Tuning an antibody against a cyclic nucleotide-binding domain

An aspartate on an exposed strand of the target sat between a lysine from the antibody's heavy chain and an arginine from its light chain, forming a salt bridge with each in the starting model. The target was a cyclic nucleotide-binding domain-containing protein from an unclassified Chloroflexota bacterium, and the binder was an antibody Fv.

Target sequence: MARDERVERLRKVNLFSACTEKQLEFIATRVEDLDFKAGKVLCEQGRSGGEFFIVLSGEAEVQRDGKVVDTIGEGDHFGEIALLDNGPRTATVTAKTPMRCLVLAPRQFQDVLHQNAEIAVHMLHDVTRRLRAATTPPKD

Starting antibody: VH: QVQLQESGPGLVKPSQTLSLTCSFSGFSLDDYRYAVGWIRQPSGKGLEWLAHIKQFGYTRYNPSLKSRLTISKDTSKNQVSLKITSVTAADTAVYFCARAIYYRKRFDSWGQGTLVTVSS VL: DIQMTQSTSSLSASVGDRVTITCRASQSVSSLLNWYQQKPGKAVKLLIYWTSNLQSGVPSRFSGSGSGTDYTLTISSLQQEDFATYFCQQRYSLALTFGQGTKLEIK

Backbone model:
């Protein structure tokens, strides 16, 4: 995948929504373009593994505690929680179709954070927003 | 209060491009949780999802119609537009716009709909 | 695409009746299924999401159930305002699809 196309895909990720063009170009040098067969388990709930994924094509099923909770596809991303806190995966993500993803390994993610403090600040704002939503009593 | 309203041409000739506009209030596409989508209903028939668009211009299309559809937004005006090219009588329908809870893929607020007739 | 089939296109009932509307998917949708209500000249209304969760403002006489390929919408005691057309919608596939609708009419 060309670098310009990688930058365009990264621009649509909420986690990188406030990144400058130069910052997105830097992240683009750290991601890998990988293919996965249908049925491949990309993340397994409870296991360690810090890769962050952006879906370029295909569909995946998301399970939590043995229950399907969502389906994700092109433009969606996953794997950020375990990457941020070095904790276990919070869900199991399994390819339903052949998939192509941009993948950011934990070491490459740490390089991004250490060299681009603004990225880390924006990620903190996103995490804080999610935390507030989780601590507000659900009406449903 | 969330409100959506469709506007369209009423009548379109075959082979032309159908253009629709959805104007909405009570939310913004700067909010990552929401998308605006288009759903249509031919007379006496069921509902057909066409497309939706969310923050940053991210779009998703009904795969059977993707080659003919273009969805776009003007976030500052709270407007979403849909174009359907090369229309035929099969495109005659009531067209609805609706707010989606994007990550839950449900449409929780709908417009009243606008009828578009494709006729010579 | 996942086809959603509502085998009954029209159903007649009286106020006070218990009514069940069915929806079958061409493959499992893993309970990722919503129900909508449409009245003539009115905006479509979300009733139930994720098989059985009532949308805010929806009366408790509405309920949903099912799993896999087979889902139902139940109205425990039909009211005058419930005469409408009801649609199921799956969200398991990214290609969202609706059933053809079941029209509930006055007997």
């Amino acid at each position: 995948m060309a670098r310009d196309e990688r930058v365009e895909r990264l621009r649509k990720v909420n986690l990188f929504s406030a990144c400058t063009e130069k910052q997105l170009e830097f992240i683009a040098t750290r991601v890998e373009d990988l293919d996965f067969k249908a049925g491949k388990v990309l993340c397994e709930q409870g296991r360690s593994g810090g890769e962050f994924f952006i879906v370029l094509s295909g569909e995946a099923e998301v399970q939590r505690d043995g229950k399907v909770v969502d389906t994700i596809g092109e433009g969606d991303h996953f794997g950020e929680i375990a990457l941020l806190d070095n904790g276990p995966r919070t869900a199991t993500v399994t390819a339903k179709t052949p998939m192509r993803c941009l993948v950011l390994a934990p070491r490459q993610f740490q390089d991004v954070l250490h060299q681009n403090a603004e990225i880390a600040v924006h990620m903190l704002h996103d995490v804080t927003r999610r935390l507030r939503a989780a601590t507000t009593p659900p009406k449903d | 209060q969330v409100q959506l309203q469709e506007s369209g041409p009423g009548l379109v000739k075959p082979s032309q491009t159908l253009s629709l506009t959805c104007s909405f209030s009570g939310f913004s596409l700067d909010d990552y949780r929401y998308a605006v989508g288009w759903i249509r209903q031919p007379s006496g028939k069921g509902l057909e999802w066409l497309a939706h668009i969310k923050q940053f211009g991210y779009t998703r299309y009904n795969p059977s119609l993707k080659s003919r559809l273009t969805i776009s937004k003007d976030t500052s005006k709270n407007q979403v537009s849909l174009k359907i090219t090369s229309v035929t009588a099969a495109d005659t329908a009531v067209y609805f716009c609706a707010r989606a809870i994007y990550y839950r893929k449900r449409f929780d607020s709908w417009g009243q709909g606008t009828l578009v007739t494709v006729s010579s | 695409d996942i086809q959603m089939t509502q085998s009954t296109s029209s159903l007649s009932a009286s106020v006070g009746d218990r009514v069940t509307i069915t929806c079958r998917a061409s493959q499992s949708v893993s309970s990722l299924l919503n129900w909508y209500q449409q009245k003539p000249g009115k905006a479509v209304k979300l009733l139930i999401y994720w098989t059985s969760n009532l949308q805010s403002g929806v009366p408790s006489r509405f309920s949903g159930s099912g799993s896999g390929t087979d889902y139902t919408l139940t109205i425990s005691s039909l009211q005058q305002e419930d005469f409408a057309t009801y649609f199921c919608q799956q969200r398991y596939s990214l290609a969202l699809t609706f059933g053809q609708g079941t029209k509930l009419e006055i007997k």

Every structure and every effect on binding described here was computed rather than measured. Residues are numbered sequentially along each chain, not by an antibody convention. Each trial was compared with the parent, meaning the best design up to that point.

Trial 1 made two mutations in light-chain CDR3, Y to S at position 92 and L to R at position 94. Y92 had hydrogen-bonded to target E61, rested against K96 and bonded to T71 through its backbone. L94 had lain across target E59, T71, I72 and G73. The pair scored far below the parent. No reliable pose emerged, and the harm could not be divided between the two mutations.

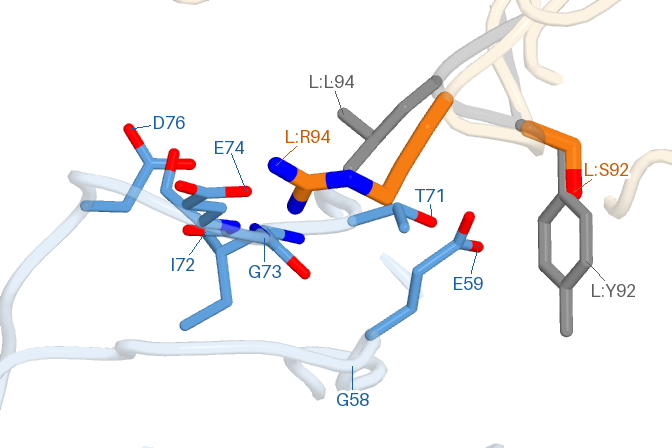
Light-chain Y to S at position 92 and L to R at position 94, overlaid on the parent's pose near target E59, T71 and I72, with old side chains gray, new ones orange and target residues blue. These views use one predicted model apiece and draw its polar contacts as dashes; the text goes by what most predictions agree on, which may be fewer bonds.

Trial 2 changed only the leucine lying on target E59, T71, I72 and G73, with light-chain L to K at position 94. This was predicted to weaken binding greatly, and the complex could not be modelled with confidence. Lysine might have paired with E59, but the leucine's nonpolar packing apparently mattered more.

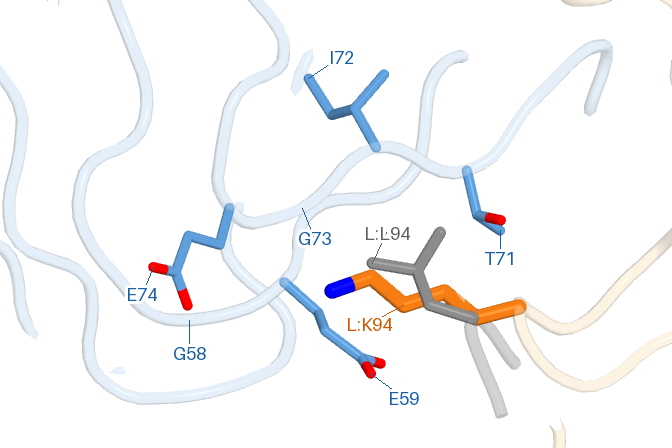
Light-chain L to K at position 94, beside target E59, T71, I72 and G73.

Trial 3 combined heavy-chain F to T at position 56, heavy-chain G to Y at position 57 and light-chain S to D at position 30. F56 had rested on target N14 and S17, G57 had grazed K12, and S30 had touched V68. The variant scored far below the parent and had no dependable pose. Lost aromatic packing, crowding where glycine had been, or a charge beside valine could each have contributed.

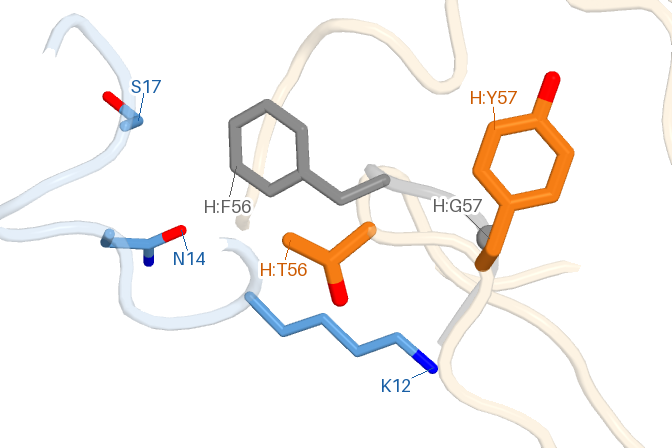
Heavy-chain F to T at position 56 and G to Y at position 57, overlaid on the parent's pose near target K12, N14 and S17.

Trial 4 made light-chain L to D at position 94, again replacing the leucine that covered target E59, T71, I72 and G73. Predicted binding weakened sharply, leaving no trustworthy pose. Since both charges had fared badly here, the likeliest explanation was that this patch preferred a hydrophobic side chain, which is cheaper to take out of water.

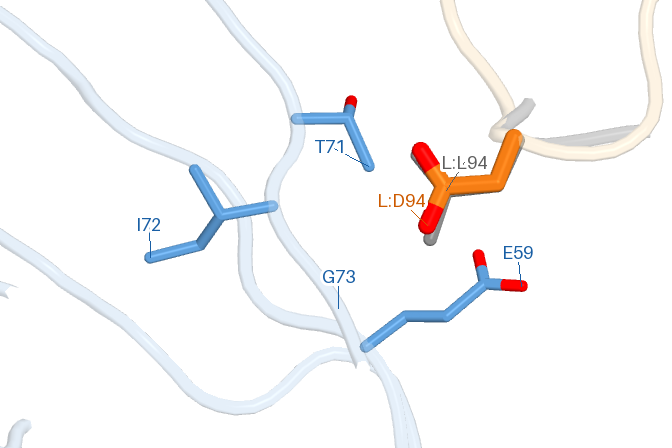
Light-chain L to D at position 94, overlaid on the parent's pose near target E59, T71, I72 and G73.

Trial 5 made heavy-chain Y to K at position 103, in CDR3, where the tyrosine had only brushed target D70. It scored above the parent and was carried forward. The lysine also made little contact with D70, although heavy-chain Q55 gained a hydrogen bond to target N14. Longer-range attraction to the acidic surface may have helped, but the local contacts did not explain the gain.

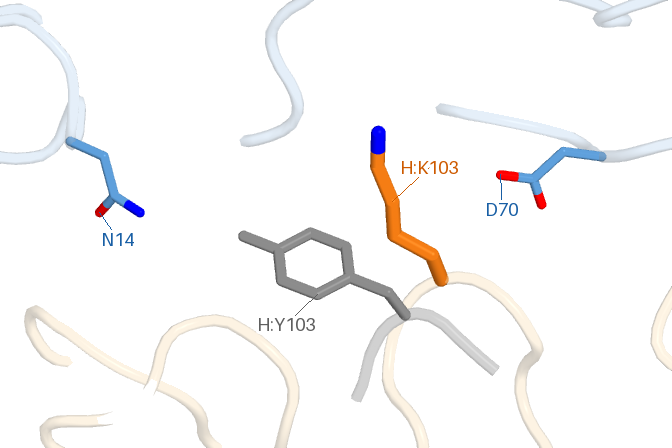
Heavy-chain Y to K at position 103, with target D70 and N14.

Trial 6 made heavy-chain Y to R at position 58, in CDR2, where the ring had lain against target K12 and G75. The mutation was predicted to strengthen binding and joined the parent. Arginine kept the packing on K12 and hydrogen-bonded to its backbone, as well as to target N14 and H77. Elsewhere, heavy-chain R104 formed a salt bridge with target D76 as heavy-chain Y102 lost its hydrogen bond there, and light-chain Y92 gained one to target K96. The benefit may have come from this wider rearrangement as much as from the arginine's own bonds.

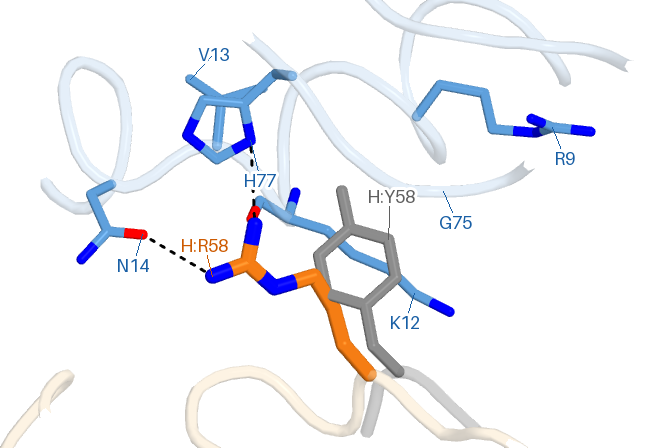
Heavy-chain Y to R at position 58, among target K12, N14, G75 and H77.

Trial 7 made heavy-chain K to L at position 105. The lysine had formed a salt bridge with target D70 and a hydrogen bond to the backbone of T71. This variant scored below the parent. Leucine found no lasting contact, and several other polar links disappeared, despite a new salt bridge from heavy-chain K54 to target D76. The position probably needed the charged amino group, which could serve both partners at once.

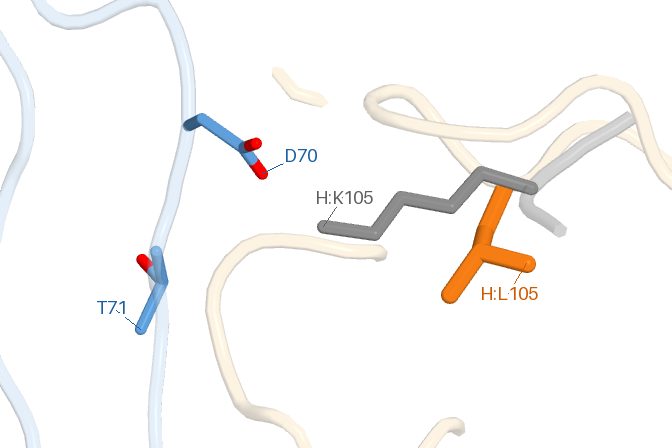
Heavy-chain K to L at position 105, beside target D70 and T71.

Trial 8 paired heavy-chain F to D at position 56 with heavy-chain R to H at position 60. F56 had covered target K12, N14 and S17, while R60 had made a salt bridge with D76 and a hydrogen bond to the backbone of E74. Together they were predicted to weaken binding severely, and the pose was uncertain. Aspartate lacks a broad packing face and histidine is short and mostly neutral, so either could have been responsible.

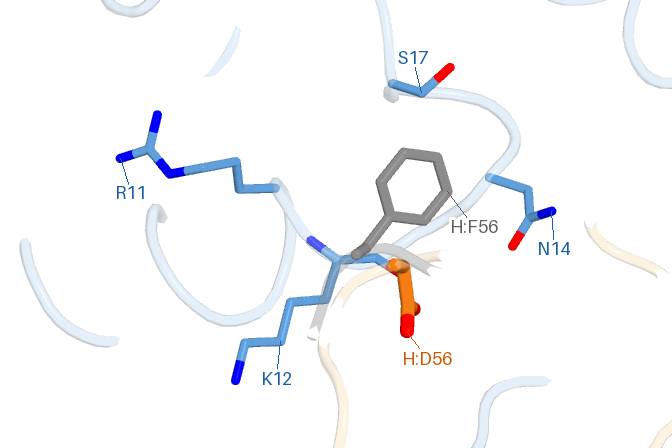
Heavy-chain F to D at position 56, overlaid on the parent's pose near target K12, N14 and S17.

Trial 9 made light-chain R to G at position 91. The arginine had formed salt bridges with target D70 and D140 and a hydrogen bond to the backbone of V69. The result scored below the parent. Glycine made no stable contact, and light-chain L32 lost its packing on V69. The missing bonds, a more flexible loop, or both could account for the drop.

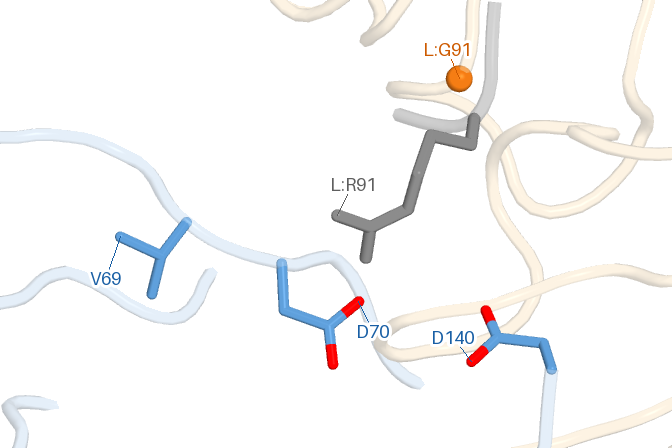
Light-chain R to G at position 91, with target V69, D70 and D140.

Trial 10 combined heavy-chain R to Q at position 58, light-chain W to Y at position 50 and light-chain R to T at position 91. R58 had bonded to target K12, N14 and H77, W50 had leaned on V69, K139 and D140, and R91 had engaged V69, D70 and D140. The combination scored above the parent, and all three mutations were kept.

Q58 retained only the contacts with target K12, and T91 had no steady partner. Y50 packed against target V68 and hydrogen-bonded to its backbone, while light-chain L32 gained contact with target D70. The tyrosine's new bond plausibly helped offset the losses, though this trial alone could not assign credit.

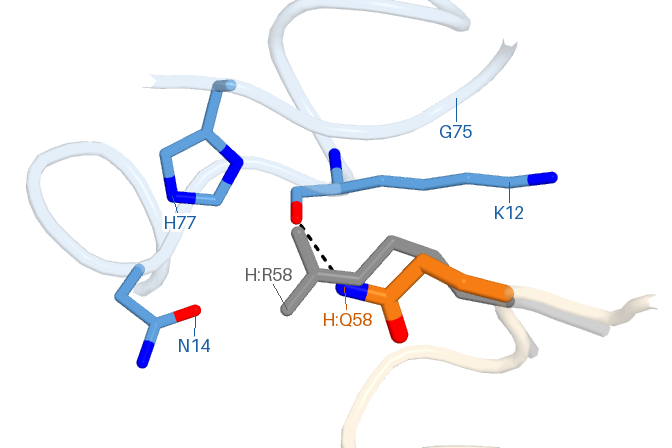
Heavy-chain R to Q at position 58, among target K12, N14, G75 and H77.

Trial 11 reversed one of those mutations with light-chain Y to W at position 50, replacing the ring that touched and bonded to target V68. It scored far below the parent. Tryptophan merely skimmed target V69. This single change showed that tyrosine mattered in the new parent, probably because its smaller ring fitted against the strand and offered a hydroxyl to the backbone.

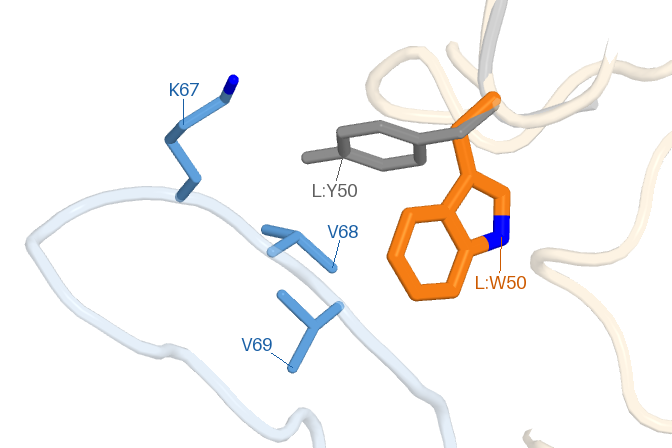
Light-chain Y to W at position 50, beside target K67, V68 and V69.

Trial 12 made two heavy-chain mutations, K to R at position 54 and A to L at position 100. K54 had scarcely reached target D76, and A100 had no regular contact with the target. The pair was predicted to strengthen binding, and this variant became the parent.

R54 formed a salt bridge with D76, while L100 still had no steady partner. Heavy-chain Y102 now bonded to and packed against D76, and heavy-chain R104 settled on target V69, although some packing elsewhere was lost. Arginine's longer reach was an appealing explanation, but leucine could also have helped by shaping the loop.

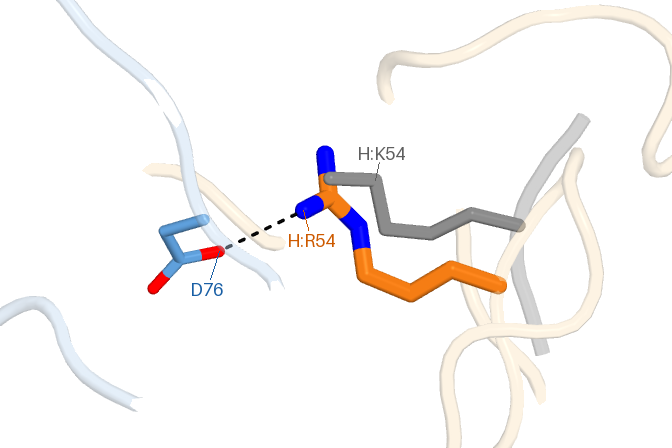
Heavy-chain K to R at position 54, beside target D76.

Trial 13 combined heavy-chain Q to D at position 55, heavy-chain R to Q at position 104 and light-chain Y to W at position 50. Q55 had no persistent contact in this parent. R104 had lain on target V69 and bonded to D70 through its own backbone, and Y50 had engaged V68 and V69. Predicted binding weakened greatly.

D55 only grazed target N14, Q104 lost its hold, and W50 touched V69 without bonding to V68. Heavy-chain K105 also lost its bond to target T71, and a new salt bridge from heavy-chain K66 to target E74 did not compensate. Trial 11 made tryptophan a likely contributor, without clearing the other two mutations.

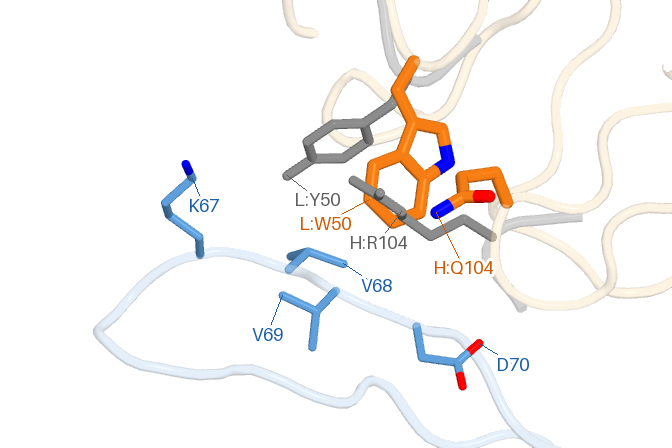
Light-chain Y to W at position 50 and heavy-chain R to Q at position 104, along target K67, V68, V69 and D70.

Trial 14 made heavy-chain Q to Y at position 58, where glutamine by now made only faint contact with target K12 and G75. It scored about level with the parent and was not kept. Tyrosine packed against both residues, and heavy-chain Q55 gained a hydrogen bond to target N14. These extra contacts apparently added little in this setting.

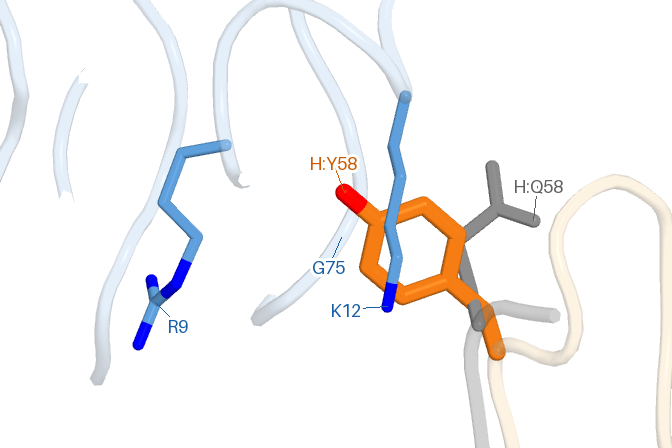
Heavy-chain Q to Y at position 58, near target R9, K12 and G75.

The best design was the one from trial 12, which scored far above the start and had a confidently predicted interface. It differed from the start by heavy-chain R54, Q58, L100 and K103, and light-chain Y50 and T91.

Final antibody: VH: QVQLQESGPGLVKPSQTLSLTCSFSGFSLDDYRYAVGWIRQPSGKGLEWLAHIRQFGQTRYNPSLKSRLTISKDTSKNQVSLKITSVTAADTAVYFCARLIYKRKRFDSWGQGTLVTVSS VL: DIQMTQSTSSLSASVGDRVTITCRASQSVSSLLNWYQQKPGKAVKLLIYYTSNLQSGVPSRFSGSGSGTDYTLTISSLQQEDFATYFCQQTYSLALTFGQGTKLEIK

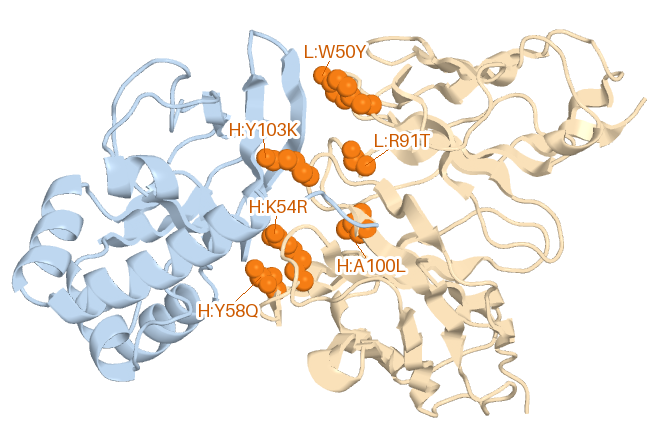
The whole final complex, with the target pale blue, the antibody pale orange and side chains that differ from the start as orange spheres.

The predictions favored a binder that met the target's D70 and D76 with well-placed positive side chains. Heavy-chain K105 paired with D70, while heavy-chain R54 and R60 paired with D76, assisted by heavy-chain Y102. Lysine was also preferred to tyrosine at heavy-chain position 103, although it ended up near the like charge of target R64.

Along the target strand from V68 to I72, the predictions favored close packing and backbone hydrogen bonds, most clearly with tyrosine at light-chain position 50 and leucine at light-chain position 94. The aromatic heavy-chain F56 and light-chain Y92 also looked worth keeping, as did heavy-chain R104, though these, like heavy-chain R54 and R60, were tested only in combinations. Heavy-chain position 58 accepted several side chains, and light-chain position 91 tolerated threonine alongside other mutations. The choices the predictions disfavored were a charge at light-chain position 94, tryptophan in place of light-chain Y50, glycine at light-chain position 91 and leucine in place of heavy-chain K105.